Engineer: The surface our nanobody covers on this Paenibacillus DUF4309 domain-containing protein spans several strands and the loops and helices beside them.

The target is: MRLRGVFLLPLVVWMLAGCGSSSPGLTEEDLSISKIGDSRAKVEYGMDRTDAEKILGTGKKHSSTITHYDPGISVFYRGDKVAGITLGKQSADVYQTSKLIKAGMARSDIREIYGTENARFDSPKSLLYTYDTKEKTFLSDIPKDIDNDELINIIQISIQFDDEENAQSITLIDERMASYLY

The starting binder is: QVQLQQSGGGLVQAGGSLRLSCAASGRPFLILVMGWFRQAPGKEREFVGGISLLSGLTTYADSVRGRFTISRDDAKATVYLQMNSLKPEDTAVYYCATRYLVEFGGAPILKEIWGQGTQVTVSS

Co-folded model of the target and the binder:
Amino acid sequence: MRLRGVFLLPLVVWMLAGCGSSSPGLTEEDLSISKIGDSRAKVEYGMDRTDAEKILGTGKKHSSTITHYDPGISVFYRGDKVAGITLGKQSADVYQTSKLIKAGMARSDIREIYGTENARFDSPKSLLYTYDTKEKTFLSDIPKDIDNDELINIIQISIQFDDEENAQSITLIDERMASYLY
Amino acid sequence: QVQLQQSGGGLVQAGGSLRLSCAASGRPFLILVMGWFRQAPGKEREFVGGISLLSGLTTYADSVRGRFTISRDDAKATVYLQMNSLKPEDTAVYYCATRYLVEFGGAPILKEIWGQGTQVTVSS
């Protein structure tokens, strides 16, 4: 008589580690920039001005909320914390976003990265993506009854294009900073 | 570059209404936001309300919510502040302000500017 009484319950948890082929959603990481070729030199959403300036260098204040940095960077600060960034054309060889977007990129390439159907506004001159980080979805509209305290959960990514349809400005900002001028 | 021209304002009795206008002149790349602020004598400047031109969302300070309404006319590059049910406490100089992109030498530059201010006086 053959003895068989061992059931191995193979917990074969083969989790495919993300290969970057799923979910095109946005996070606060999409409001950050880094130096091209040095991902550790990063200016992050919510970073203190003093830490941001270790990467950006000395800025020229324009207002209580806006400081300009060479080459071609502007930062929005709320209470000395990064709340948004604009990349102009002169930043193209120095800075990029977490999705490797930089000034000078073609409109068609940017549309492929964020998704054509995800754009809230899409024209030869302008792209706009609006994303709710709490509900994890792209928005076609912001609810009129949204609480003011929840506006920090809304990401705006706005790209303006030149006549050759190459990005000349990229603005990464939270909706609270976009709505309040402070 | 861009200038903000304010109009409206004046003297009104309590319970009355006024409409303020803020017209942008010049040719900005992109206007991100238009906001309204006020400053009463001896007080700090305070936020009244704003409109995001990225989202179209209007926001208001609690002291004016339900009484003040912001609207826009894109063809005229003008934002309006409709002020209803006015109180003596609403007496102030009202300022509009904007944050916008403008092009210099092929590079967009981000700017904030303020209108000249308009007096609103609410008598009891």

Analyst: Binder CDR3 lies across target I66 and F76, CDR2 meets target E175, and several binder side chains surround target L181. Numbering is sequential along each chain. All structures and binding changes are computed, with no measurement to confirm them.

Engineer: Each trial modifies the best design so far, the parent. What do F29→L and R99→A do?

Analyst: They are expected to reduce affinity greatly. CDR1's F29 rests on target Q168, while CDR3's R99 hydrogen-bonds to target T65 and the M177 backbone and lies against I66, F76 and L181. Alanine lacks that reach, though the variant has no reliable pose to inspect.

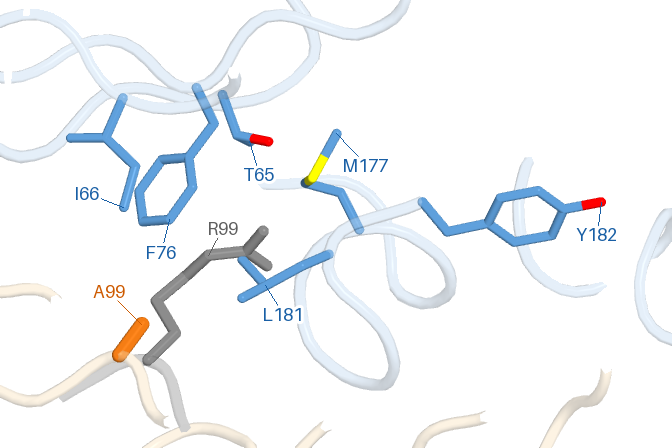
R99→A, with the old side chain gray, the new one orange, and target residues including T65, I66 and F76 blue. In every panel, a dashed line is a polar contact in that particular model; the discussion ignores those that don't recur across predictions.

Engineer: And F29→L with R99→E?

Analyst: Affinity is again expected to be much reduced. The binder's placement is uncertain, but glutamate reverses the charge and cannot donate arginine's hydrogen bonds.

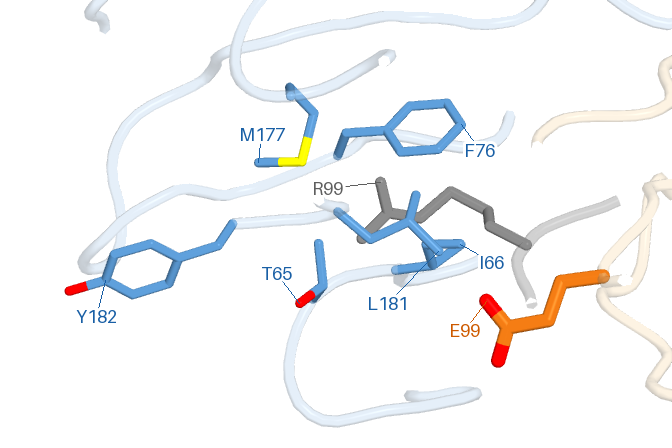
R99→E beside target T65, F76 and M177.

Engineer: What about L30→I and A107→L?

Analyst: The pair is expected to reduce affinity sharply. In the parent, CDR1's L30 touches target Q160 and CDR3's A107 touches target Q90. With no dependable new pose, the cause stays open.

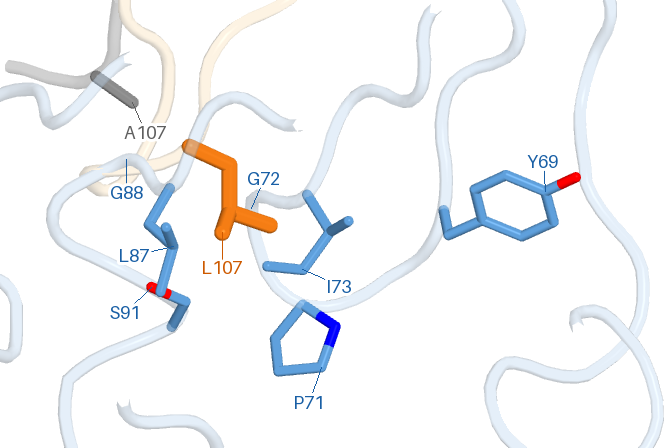
A107→L, overlaid on the parent's pose, near target Y69, P71 and G72.

Engineer: G35→I together with R99→F?

Analyst: A large reduction in affinity is expected. CDR1's G35 only grazes target L181. Isoleucine adds bulk there and phenylalanine removes arginine's polar tip, but the resulting contacts cannot be placed.

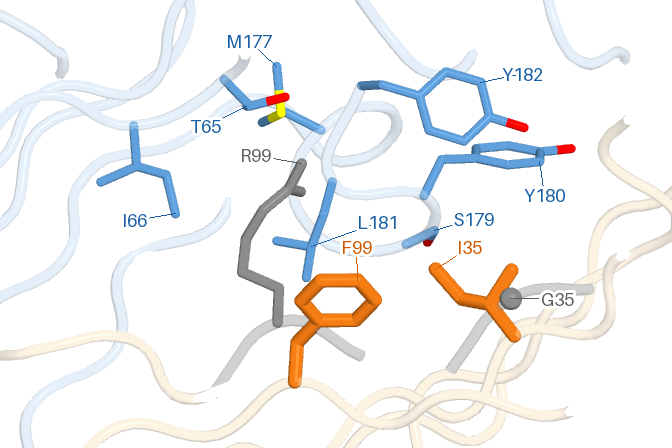
R99→F and G35→I with target T65, I66 and L181.

Engineer: How do S52→R and I109→R fare?

Analyst: They are expected to reduce affinity strongly. CDR2's S52 hydrogen-bonds to target E175 and touches S179, while CDR3's I109 brushes target H68. Long arginines may not fit, although no trustworthy pose shows this.

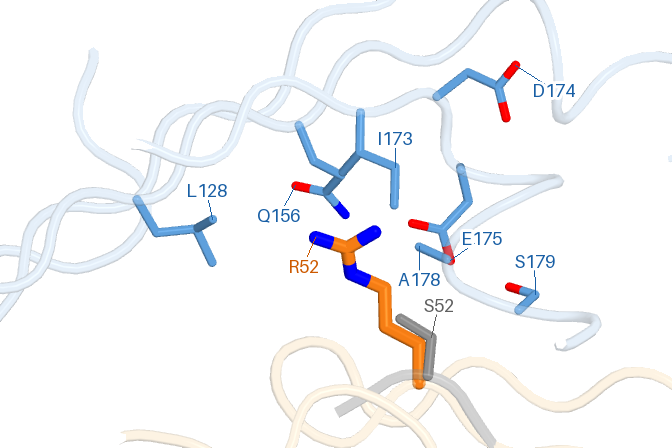
S52→R, overlaid on the parent's pose, near target E175 and S179.

Engineer: And F29→L alone?

Analyst: It is expected to enhance affinity greatly, and becomes the parent. Leucine touches target Q168 as phenylalanine does, and binder L57 loses target I142, so the contacts don't explain the gain. The result does suggest that replacing R99 drives the losses in the first two trials.

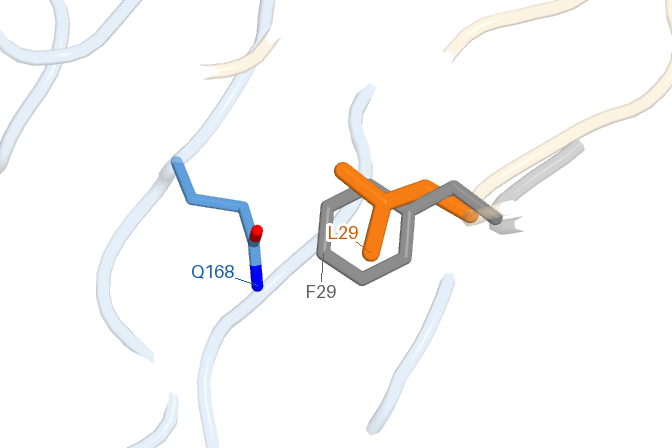
F29→L beside target Q168.

Engineer: What of A97→F and A107→Y, both in CDR3?

Analyst: They are expected to enhance affinity, and both carry forward. F97 rests against target L181, which alanine hardly reaches. Position 107 leaves target Q90 to lie along H68, D70, P71 and G72, hydrogen-bonding to D70. The rings plausibly cover surface that alanines cannot, though this trial doesn't separate their contributions.

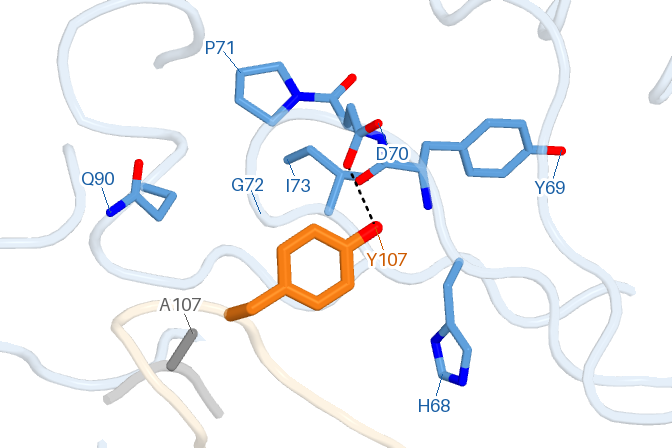
A107→Y with target H68, D70 and Q90.

Engineer: I51→V, in CDR2?

Analyst: Expected affinity is essentially unchanged, so the parent stays. Either side chain only skims target L181.

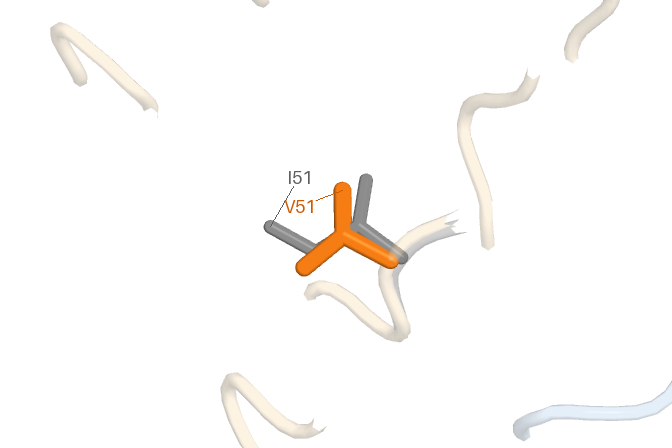
I51→V, with no target residue close enough to draw.

Engineer: Suppose we make Y107→V.

Analyst: That is expected to reduce affinity. Valine loses the hydrogen bond to target D70 and the packing around it, scarcely reaching G72 and Q90. This single substitution supports a contribution from the tyrosine itself, which stays.

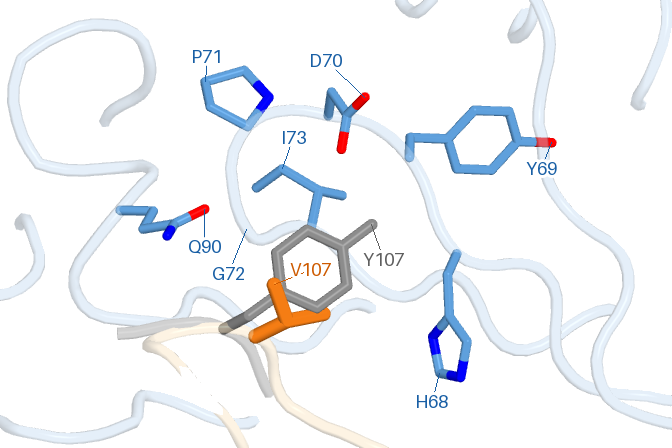
Y107→V near target D70, G72 and Q90.

Engineer: What does L32→K do in CDR1?

Analyst: It is expected to reduce affinity severely. Leucine's hydrophobic contact with target F76 gives way to lysine's faint touch on A178 and S179. The binder shifts, and its L29 and L30 lose target Q168 and Q160. A charge probably suits this patch poorly.

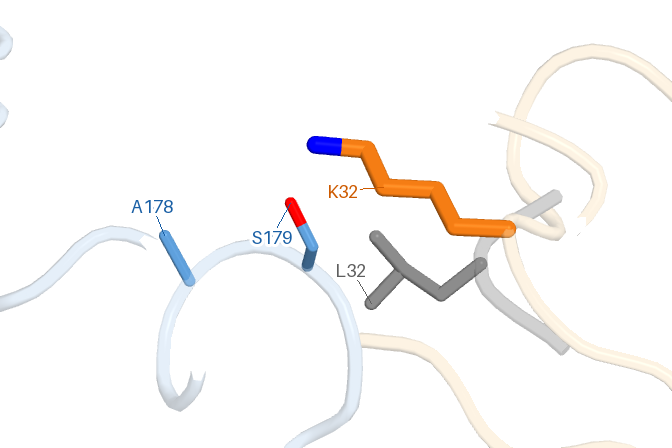
L32→K near target A178 and S179, with the parent overlaid on the new pose.

Engineer: And L53→M with I109→T?

Analyst: These are expected to enhance affinity, giving a new parent. T109 settles against target H62 and H68, where isoleucine only brushes H68. Binder R27 gains a salt bridge to target D163, and binder L30 reaches target T171. CDR2's position 53 makes no lasting contact either way, but neither substitution is tested alone.

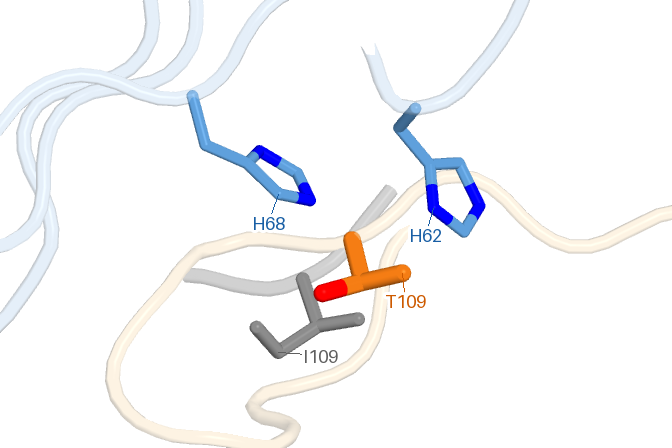
I109→T beside target H62 and H68.

Engineer: How about L32→Y and P108→H?

Analyst: Greatly reduced affinity is expected. CDR3's P108 nestles against target G72, S74, T86 and G88, its backbone hydrogen-bonding to S74, whereas histidine moves to K89 and Q168. Binder position 32 trades target A178 for T171. The binder shifts and loses its R27 salt bridge, perhaps to accommodate the larger rings.

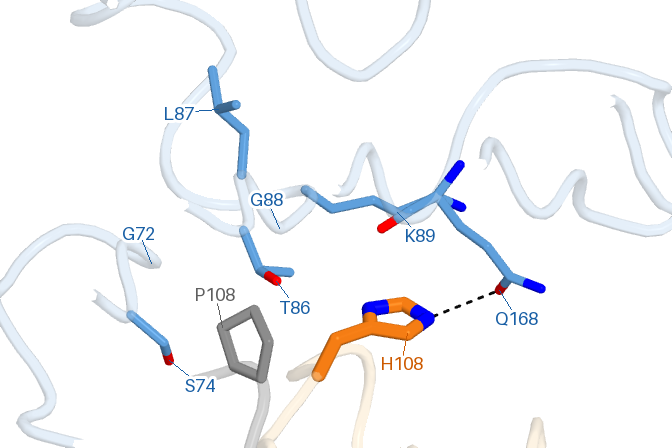
P108→H with target S74, T86, K89 and Q168.

Engineer: Y107→H?

Analyst: Affinity is expected to stay about level, and tyrosine is retained. Histidine still lies on target H68, Y69 and G72 and hydrogen-bonds to D70, suggesting that either polar ring serves.

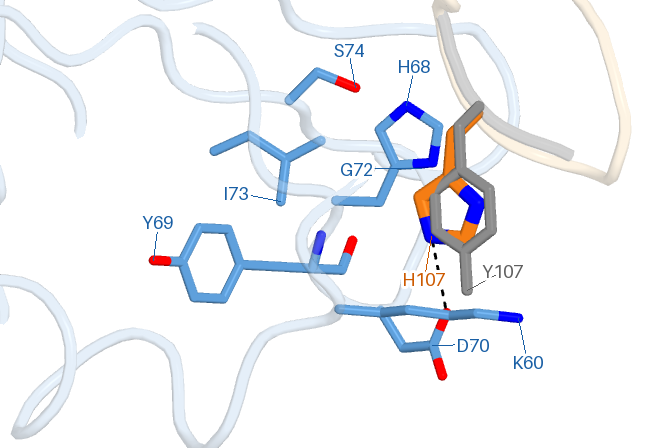
Y107→H beside target H68, Y69 and D70.

Engineer: What happens with V33→N and Y107→L?

Analyst: They are expected to reduce affinity steeply. CDR1's V33 touches target S179 and L181; asparagine keeps L181 and bonds to the A178 backbone. Leucine abandons the target's D70 loop for Q90, and the binder moves. Losing the polar ring may contribute, as it appears to with valine.

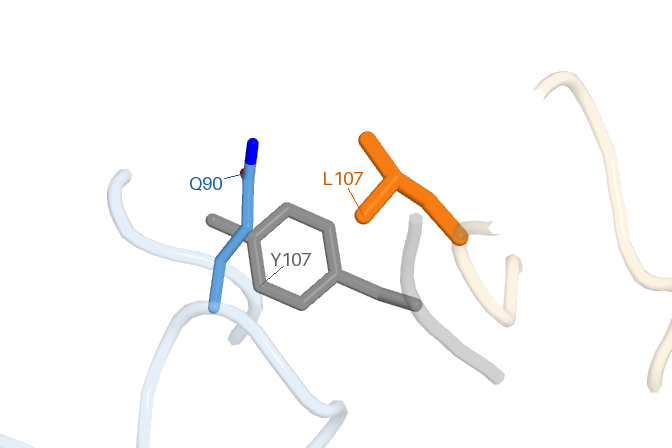
Y107→L near target Q90, with the parent overlaid on the new pose.

Engineer: And S55→D, in CDR2?

Analyst: This is expected to reduce affinity greatly. Aspartate gains a salt bridge to target R120 but loses serine's hydrogen bond to E175, and binder L54 loses its backbone bond to target R120. Repulsion from the acidic E175 may outweigh the new bridge.

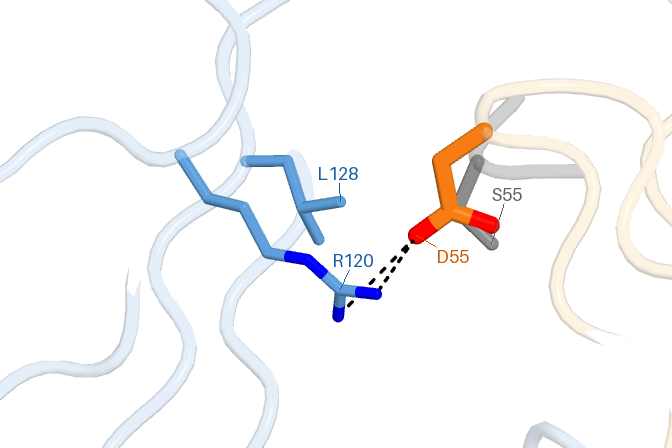
S55→D near target R120 and L128, with the parent overlaid on the new pose.

Engineer: What about S55→R with L110→M?

Analyst: The combination is expected to reduce affinity. Arginine reaches target I142 and the P143 backbone, but binder positions 52 and 55 both stop hydrogen-bonding to target E175. In CDR3, methionine keeps leucine's packing on target I66 and F76 without its backbone bond to H62. Either change could be responsible.

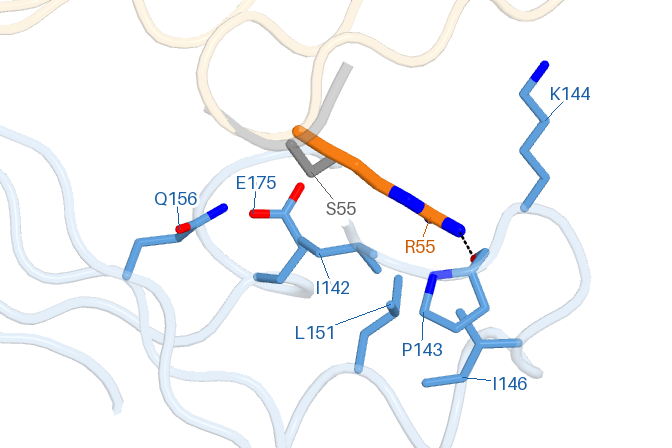
S55→R with target I142, P143 and E175.

Engineer: G56→S?

Analyst: No real change in affinity is expected, so glycine stays. Neither residue at this CDR2 position engages the target consistently.

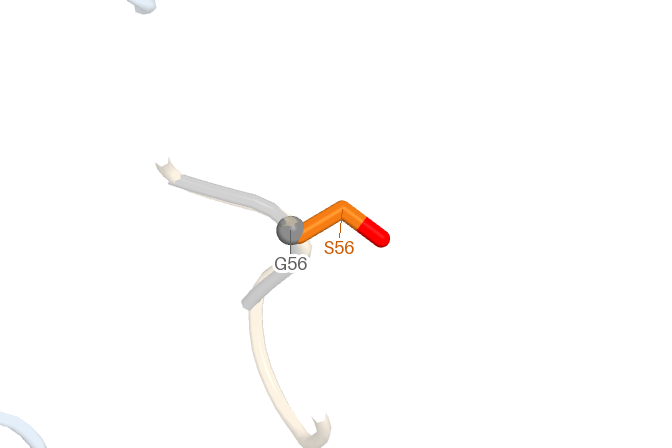
G56→S, with no target residue near enough to show.

Engineer: And S55→H with P108→S?

Analyst: Together they are expected to reduce affinity sharply. Histidine still hydrogen-bonds to target E175, but serine exchanges proline's seat around target S74 for a bond to Q168. The binder shifts, losing several CDR1 contacts. Proline's rigidity may matter, though its effect is never isolated.

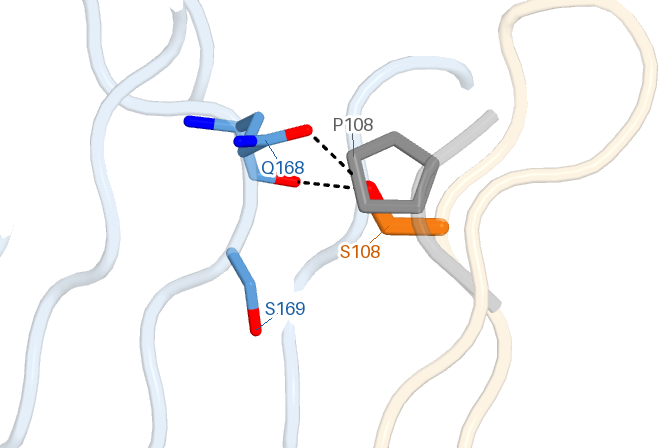
P108→S near target Q168 and S169, with the parent overlaid on the new pose.

Engineer: Which design ranks highest overall?

Analyst: The one carrying F29→L, L53→M, A97→F, A107→Y and I109→T, which together are expected to enhance affinity greatly over the start.

Its sequence is: QVQLQQSGGGLVQAGGSLRLSCAASGRPLLILVMGWFRQAPGKEREFVGGISMLSGLTTYADSVRGRFTISRDDAKATVYLQMNSLKPEDTAVYYCFTRYLVEFGGYPTLKEIWGQGTQVTVSS

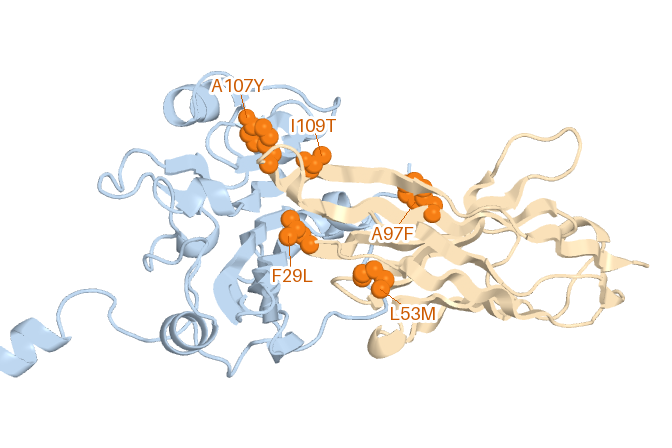
The final complex, with the target pale blue, the binder pale orange and the substituted side chains as orange spheres.

Engineer: So what does this target want from a binder?

Analyst: The predictions favor hydrophobic side chains around target L181, supplied by binder V33, F37, F47 and F97, and on target F76, supplied by binder L101 and L110. CDR3 does best with arginine at 99 and a hydrogen-bonding ring, tyrosine or histidine, at 107 facing target D70. Binder P108 and T109 extend that contact, though their support comes from paired substitutions. CDR1 favors leucine at 29 and 32, and CDR2 favors small hydroxyl side chains at 52 and 55 for target E175.

The predictions argue against lysine at binder position 32, aspartate at 55 and aliphatic residues at 107, and less directly against replacing R99 or P108. A new hydrogen bond or salt bridge appears to be a poor trade when it dislodges contacts the binder already makes.